# Mutations in a minibinder against a Verrucomicrobiales heme-binding protein

The target was a heme-binding protein from Verrucomicrobiales.

Target sequence: MKYLLIIPFLFWAGLAHGEENKNQFKVAERTFEVPSSWKVEKPSSRMRKAQYKNGKAEIVVFYFGAGSGGSVEANVDRWIGQFKEPKEKLSTKVEKVEVKKSKITTVSAKGTYMSGSPFGQKVPMPNYAMRAAIIECEGGPIFIKMTGPIDEVLSSAKSFDKAVRSGL

Starting binder sequence: GMTVKEKLIELIEDAIGEVIEKQGAHAEDMANMLADQLEIVEKMSEELARELLEKLKSKPGPTGRELWDIVMEFKRRSEEEKAKQ

Backbone model:
Amino acid sequence: MKYLLIIPFLFWAGLAHGEENKNQFKVAERTFEVPSSWKVEKPSSRMRKAQYKNGKAEIVVFYFGAGSGGSVEANVDRWIGQFKEPKEKLSTKVEKVEVKKSKITTVSAKGTYMSGSPFGQKVPMPNYAMRAAIIECEGGPIFIKMTGPIDEVLSSAKSFDKAVRSGL
Amino acid sequence: GMTVKEKLIELIEDAIGEVIEKQGAHAEDMANMLADQLEIVEKMSEELARELLEKLKSKPGPTGRELWDIVMEFKRRSEEEKAKQ
């Protein structure tokens, strides 16, 4: 049955085969596994490699190539700055681990998330959380960001971490 | 050849890529903007897409703010066009 993928049209096995596998995303020559509960929300683009919804939580994957996307520290600061509360009053946690040859920085925050376009009006989302990761690997940094209501994000934390590590 | 919308999408992608190369700390915001603008382009009429393409060609190397302002004006026009139908 796997060799049905060589059927000339590829339509059955590959309607979105090269573009979309609902339980995987591919970035920087790596394949990441995601929980089946994460539903694809939009097709991938050149820089926004994957986008999922899990309940009310949203998960987005970014990749900008080697040497691009800004420093780990700059992105951590920017992510924390997306919350209305000053850093001193914000419940944040930054964790760093090394898995094989890759360094993972994981940021957790809870507060009022300021949602919106980079140049448009922001909408305050109270009682929101973020769990986001920066994976420093040979192909350049991979960014994975989950945002949503606190309980949705907290209940998804283990599966988020598993997904982040799955492509290393 | 490429359709008008395909040419427009490629031009927007290149403009955003240039902004990211020059202003790396804003890369996520630019990637989100790209995804939103691709959706806007897909929904607009061919005529409006052609106008936007010519507008962006006349202003090479826009800043992220300039690109956002231009495309949002065309989004507004697209929504008005549909509301009259």

All structures and binding outcomes were computed, and none was tested by experiment.

## Step 1: glycine 17 to isoleucine, glutamate 21 to lysine, histidine 26 to asparagine, alanine 27 to asparagine

In the binder, Ala27 lay against target Phe64 and Gly17 grazed target Met47, while Glu21 and His26 had no lasting contacts. Predicted binding was stronger, and the variant became the parent sequence. Asn27 kept the contact with target Phe64, and Asn26 hydrogen-bonded to target Arg78, a plausible but unisolated source of the gain.

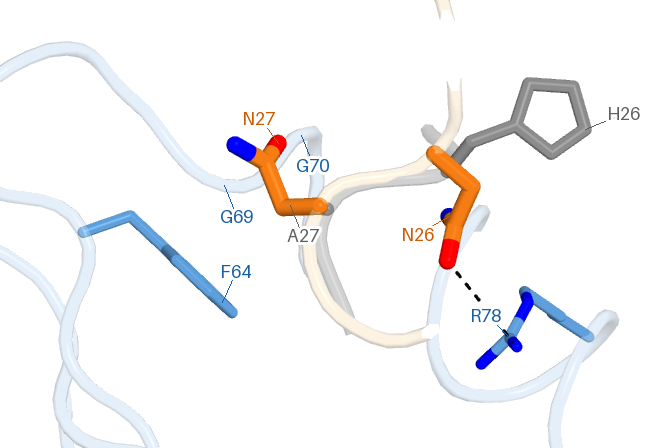
Alanine 27 to asparagine and histidine 26 to asparagine near target Phe64 and Arg78, with old side chains gray, new ones orange and target residues blue. Throughout, dashed lines are the polar contacts of just the one model drawn; the text follows the consensus of the predictions, so the two can differ.

## Step 2: glutamate 13 to lysine, aspartate 29 to glutamate, glutamate 42 to aspartate, tryptophan 68 to tyrosine

Binder Glu13 and Asp29 formed salt bridges with target Arg46 and Arg78, respectively. Trp68 met target Ser117, Phe119 and Gly120, and Glu42 had no steady partner. Predicted binding was far weaker, with no reliable placement, and the variant was dropped. Lysine may have repelled target Arg46, although the other mutations could have contributed.

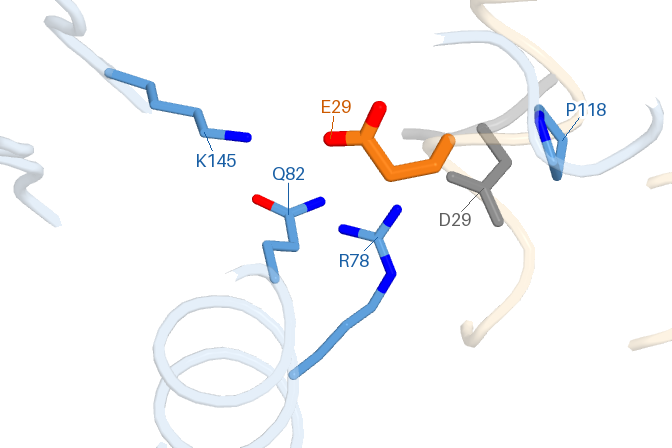
Aspartate 29 to glutamate, overlaid on the parent pose near target Arg78 and Pro118.

## Step 3: leucine 34 to phenylalanine

Leu34, in binder helix 2, rested on target Met47. The mutation was predicted to impair binding and was not kept. Phenylalanine reached target Ser45 as well, but the binder shifted, parting its Ile20 from target Met47 and its Asn32 from target Phe62. The ring was probably too bulky for the existing fit.

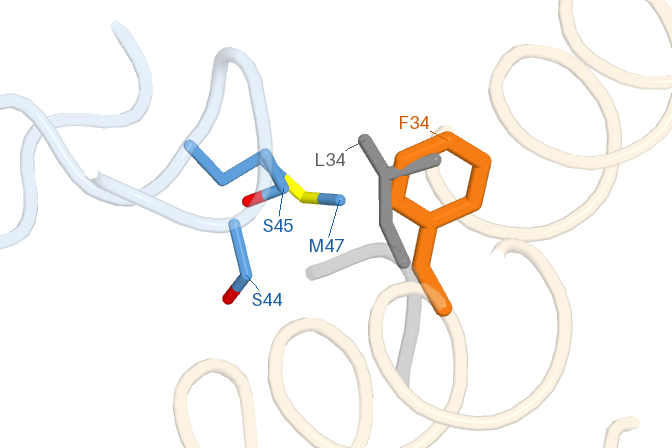
Leucine 34 to phenylalanine beside target Ser44, Ser45 and Met47.

## Step 4: isoleucine 17 to tryptophan, alanine 35 to tryptophan

Binder Ile17 and Ala35 only brushed target Arg46 and Arg48, respectively. Predicted binding fell sharply, and the parent sequence stood. No dependable complex emerged, perhaps because one or both large indole rings lacked room.

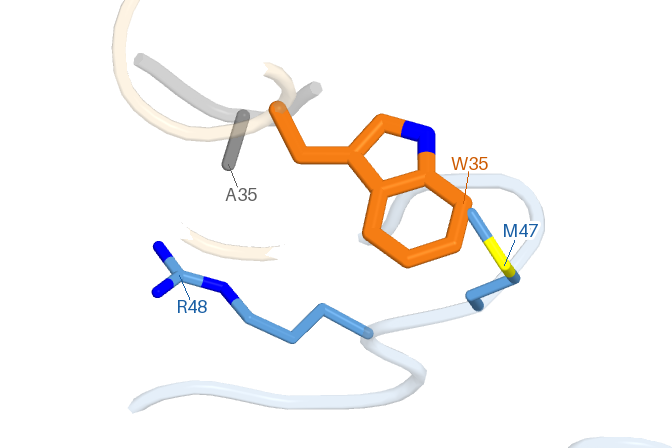
Alanine 35 to tryptophan, overlaid on the parent pose near target Met47 and Arg48.

## Step 5: glutamate 28 to glutamine, glycine 64 to alanine

Binder Glu28 touched target Phe62, hydrogen-bonded to Trp79 and formed salt bridges with Arg78 and Lys145. Gly64, in binder helix 4, skimmed target Phe119. Predicted binding improved, and both mutations were kept.

Gln28 gave up the salt bridges but hydrogen-bonded to target Asn75 and Trp79 and lay against Phe62 and Phe64. Binder Ala64 settled on target Phe119. A neutral amide may have suited the aromatic surroundings, or the added methyl group may have tightened packing.

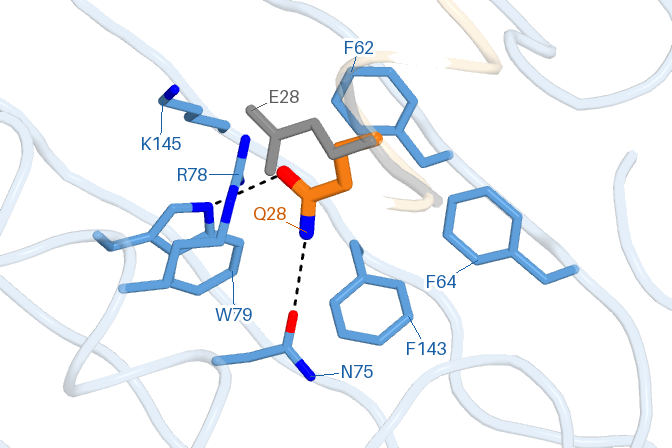
Glutamate 28 to glutamine among target Phe62, Phe64, Asn75 and Trp79.

## Step 6: isoleucine 20 to tyrosine, aspartate 29 to phenylalanine

Binder Ile20 contacted target Met47, while Asp29 met target Arg78 and Pro118. The pair greatly reduced predicted binding and was discarded. With no credible pose, crowding at position 20 and loss of the aspartate's salt bridge both remained possible causes.

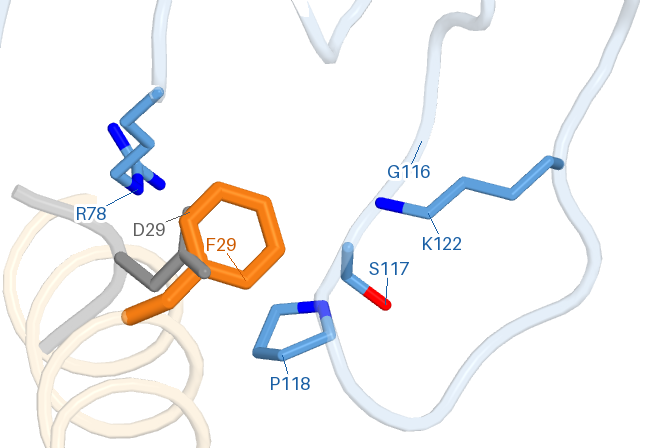
Aspartate 29 to phenylalanine, overlaid on the parent pose near target Arg78 and Pro118.

## Step 7: glutamine 28 to leucine, tryptophan 68 to methionine

Binder Gln28 hydrogen-bonded to target Asn75 and Trp79, and binder Trp68 leaned on target Phe119. Predicted binding was much weaker, so neither mutation was kept. The binder could not be placed reliably, possibly because leucine lacks the amide and methionine the broad aromatic face.

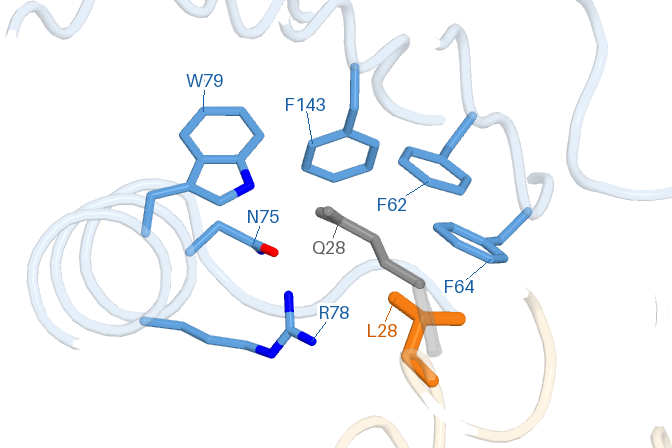
Glutamine 28 to leucine, overlaid on the parent pose near target Asn75 and Trp79.

## Step 8: methionine 2 to phenylalanine, isoleucine 9 to tryptophan, asparagine 27 to valine, tryptophan 68 to glutamate

Binder Met2 and Ile9 had no stable contacts. Asn27 met target Phe64 and the Ser68 backbone, and binder Trp68 covered target Phe119. The set was predicted to impair binding severely and was rejected. No trustworthy pose remained, perhaps because a hydrogen bond and aromatic packing were removed together.

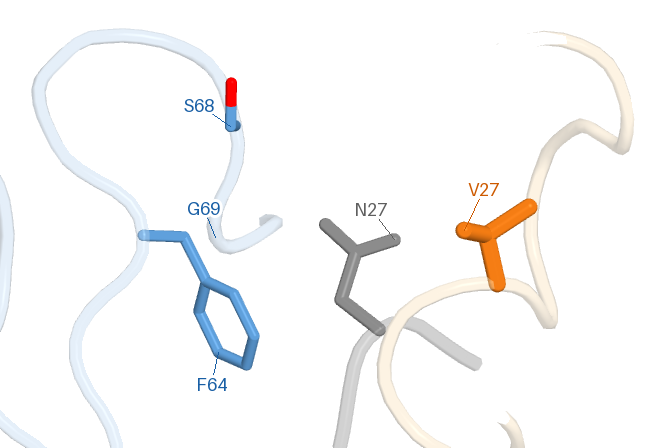
Asparagine 27 to valine, overlaid on the parent pose near target Phe64 and Ser68.

## Step 9: asparagine 27 to histidine, glutamine 28 to methionine, alanine 31 to tyrosine, alanine 35 to tyrosine

Binder Asn27, Gln28 and Ala31 all touched target Phe64, the last also fitting against target Met47 and Phe62. Ala35 met target Arg48. Predicted binding dropped steeply, leaving the parent sequence unchanged. The complex was too uncertain to interpret, though tyrosines replacing closely packed alanines could have held helix 2 away.

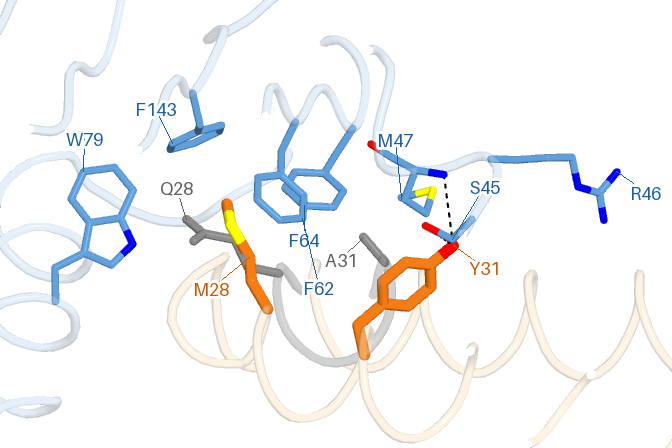
Glutamine 28 to methionine and alanine 31 to tyrosine near target Met47, Phe62 and Phe64.

## Step 10: methionine 2 to isoleucine, alanine 25 to arginine, aspartate 29 to tyrosine, methionine 30 to tryptophan

Binder Met2 and Ala25 lacked steady partners, Asp29 paired with target Arg78, and Met30 grazed target Met47, Pro118 and Phe119. Predicted binding was far weaker, without a convincing pose, and the set was dropped. Added positive charge near target Arg78 or excess bulk might have been responsible, but no mutation could be singled out.

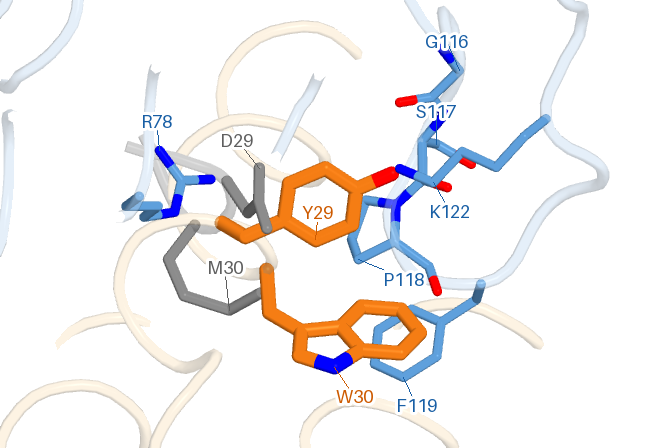
Aspartate 29 to tyrosine and methionine 30 to tryptophan, overlaid on the parent pose near target Arg78, Pro118 and Phe119.

## Step 11: isoleucine 17 to arginine, alanine 25 to leucine, glutamine 28 to phenylalanine, alanine 35 to serine

Binder Ile17 touched target Arg46, Ala35 touched target Arg48, and Gln28 bonded to target Asn75 and Trp79. Binder Ala25 had no lasting contact. A large reduction in predicted binding ruled the variant out. No reliable arrangement was found, conceivably because arginine faced arginine and phenylalanine could not replace the amide's hydrogen bonds.

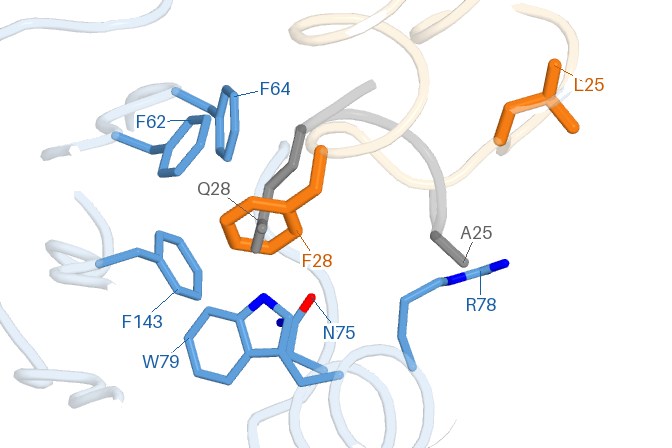
Glutamine 28 to phenylalanine and alanine 25 to leucine near target Asn75, Arg78 and Trp79.

## Step 12: glutamate 39 to arginine

Glu39, in binder helix 2, formed a salt bridge with target Lys42. This single mutation made predicted binding much weaker and was not retained. Arg39 lay close to target Arg48, which lost its salt bridge with binder Asp36. Repulsion had probably replaced attraction at this basic patch.

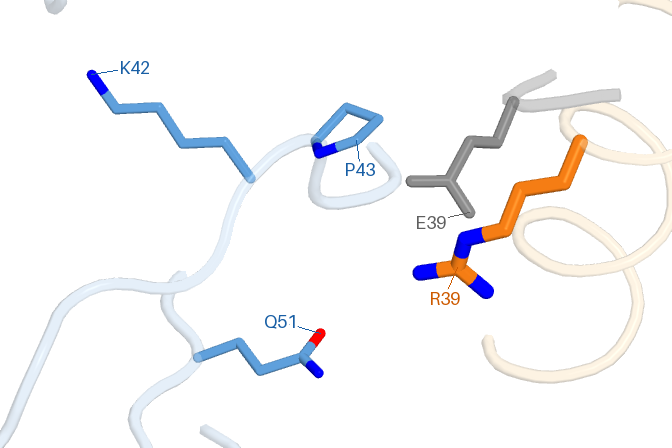
Glutamate 39 to arginine near target Lys42, Pro43 and Gln51.

## Step 13: asparagine 27 to aspartate, glutamine 28 to histidine

These binder amides together hydrogen-bonded to target Ser68, Asn75 and Trp79. Predicted binding was greatly reduced, and the parent sequence stayed. In a shifted pose, Asp27 only brushed target Met47 and His28 held no steady contact, suggesting that one or both amides had anchored the helix.

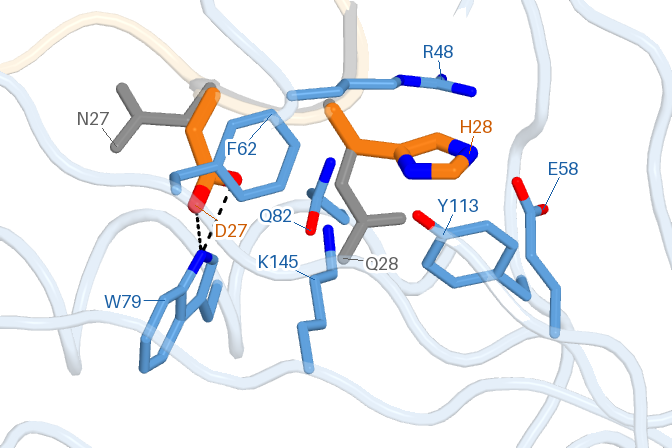
Glutamine 28 to histidine and asparagine 27 to aspartate near target Phe62 and Trp79, with the old binder overlaid on the new pose.

## Step 14: alanine 25 to valine, alanine 35 to aspartate

Ala25, in a binder loop, had no regular partner, while Ala35 rested against target Arg48. The pair was predicted to improve binding and was carried forward.

Asp35 formed a salt bridge with target Arg48, and the Val25 backbone hydrogen-bonded to target Arg78. The binder shifted, bringing its Ile20 onto target Phe64 and its Asn26 onto target Gln82, while its Asn27 released target Ser68. Charge pairing likely helped, though neither mutation was tested alone.

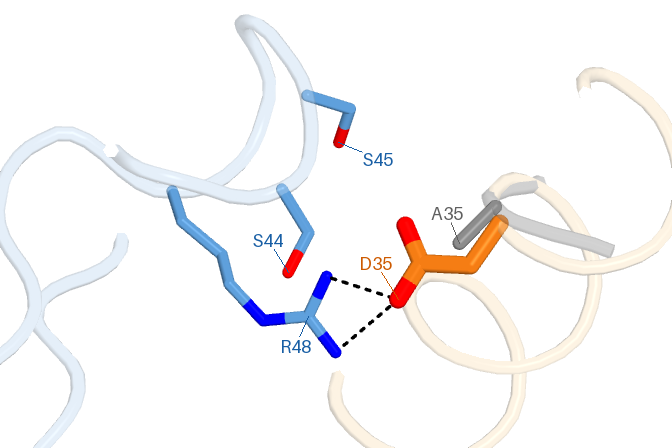
Alanine 35 to aspartate near target Ser44, Ser45 and Arg48, with the old binder overlaid on the new pose.

## Step 15: lysine 21 to glutamate, valine 25 to alanine, asparagine 26 to histidine, glutamine 28 to glutamate

Binder Lys21 skimmed the target loop around Gly67, Val25 and Asn26 hydrogen-bonded to target Arg78, and Gln28 touched target Phe62 and Gln82. Restoring the starting residues left predicted binding far weaker, and they were not kept. Glu28 regained its salt bridge with target Lys145, but the hydrogen bonds to target Arg78 vanished, as did binder Asn27's contacts with target Phe62 and Trp79. Those losses apparently outweighed the gain.

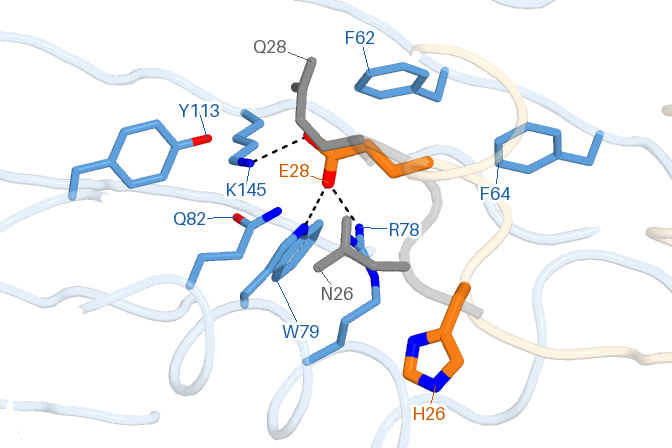
Glutamine 28 to glutamate and asparagine 26 to histidine near target Arg78, Trp79 and Lys145.

## Step 16: aspartate 29 to tyrosine

Binder Asp29 now hydrogen-bonded to target Gln82, touched Pro118 and paired with Lys122. Predicted binding was stronger, and tyrosine entered the parent sequence. It lay along target Gln82, Gly116, Ser117, Pro118 and Lys122 and hydrogen-bonded to the Met114 backbone, probably more than repaying the lost salt bridge. In step 10, the accompanying mutations or the earlier pose may have masked this benefit.

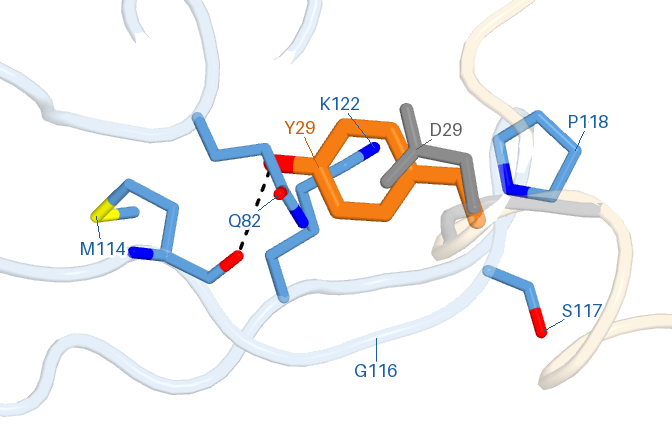
Aspartate 29 to tyrosine beside target Gln82, Met114, Pro118 and Lys122.

## Step 17: leucine 38 to arginine

Binder Leu38 made only glancing contact with target Ser44 and Ser45. The mutation was predicted to impair binding greatly and was discarded. No dependable pose resulted. Such light contacts did not explain the loss, although repulsion from the target's basic patch was possible.

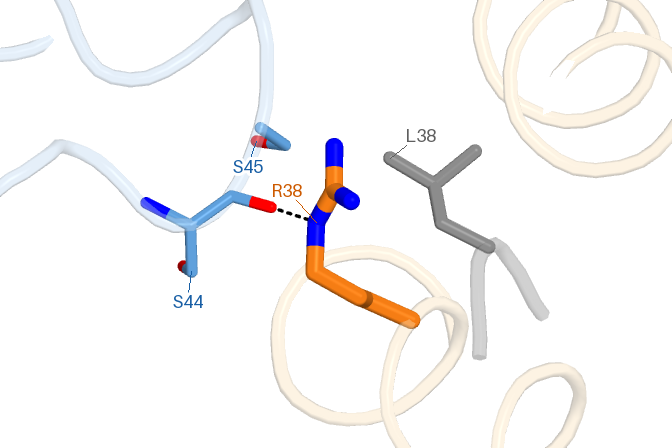
Leucine 38 to arginine near target Ser44 and Ser45.

## The final design and what the predictions favored

The best design came from step 16, with a confidently modelled interface and far stronger predicted binding than the start. It carried Ile17, Lys21, Val25, Asn26, Asn27, Gln28, Tyr29, Asp35 and Ala64.

Final binder sequence: GMTVKEKLIELIEDAIIEVIKKQGVNNQYMANMLDDQLEIVEKMSEELARELLEKLKSKPGPTARELWDIVMEFKRRSEEEKAKQ

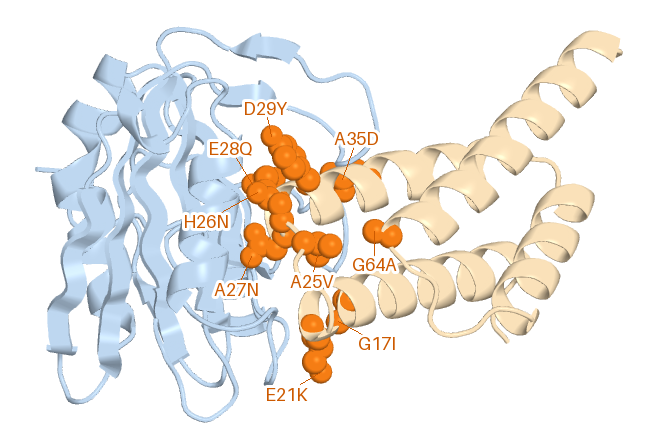
The final complex, with the target pale blue, the binder pale orange and side chains that differ from the start as orange spheres.

Binder helix 2 and the preceding loop carried most of the interface. The predictions favored neutral amides at binder positions 26 to 28, against target Phe62, Arg78, Trp79 and Gln82, and, in the final pose, tyrosine at 29 along the target's Pro118 loop. Binder Ile16, Ile20, Ala31 and Leu34 supplied aliphatic packing around target Met47, while binder Met33, Ala64, Arg65 and Trp68 surrounded target Phe119. Acidic side chains at binder positions 13, 35 and 39 appeared to suit the target's basic stretch from Lys42 to Arg48.

The predictions most directly disfavored arginine at binder position 38 or 39 and phenylalanine at 34. Large aromatics at 20, 31 or 35 and replacements of binder Trp68 also fared poorly, but only in combination with other mutations, so those cautions were less certain.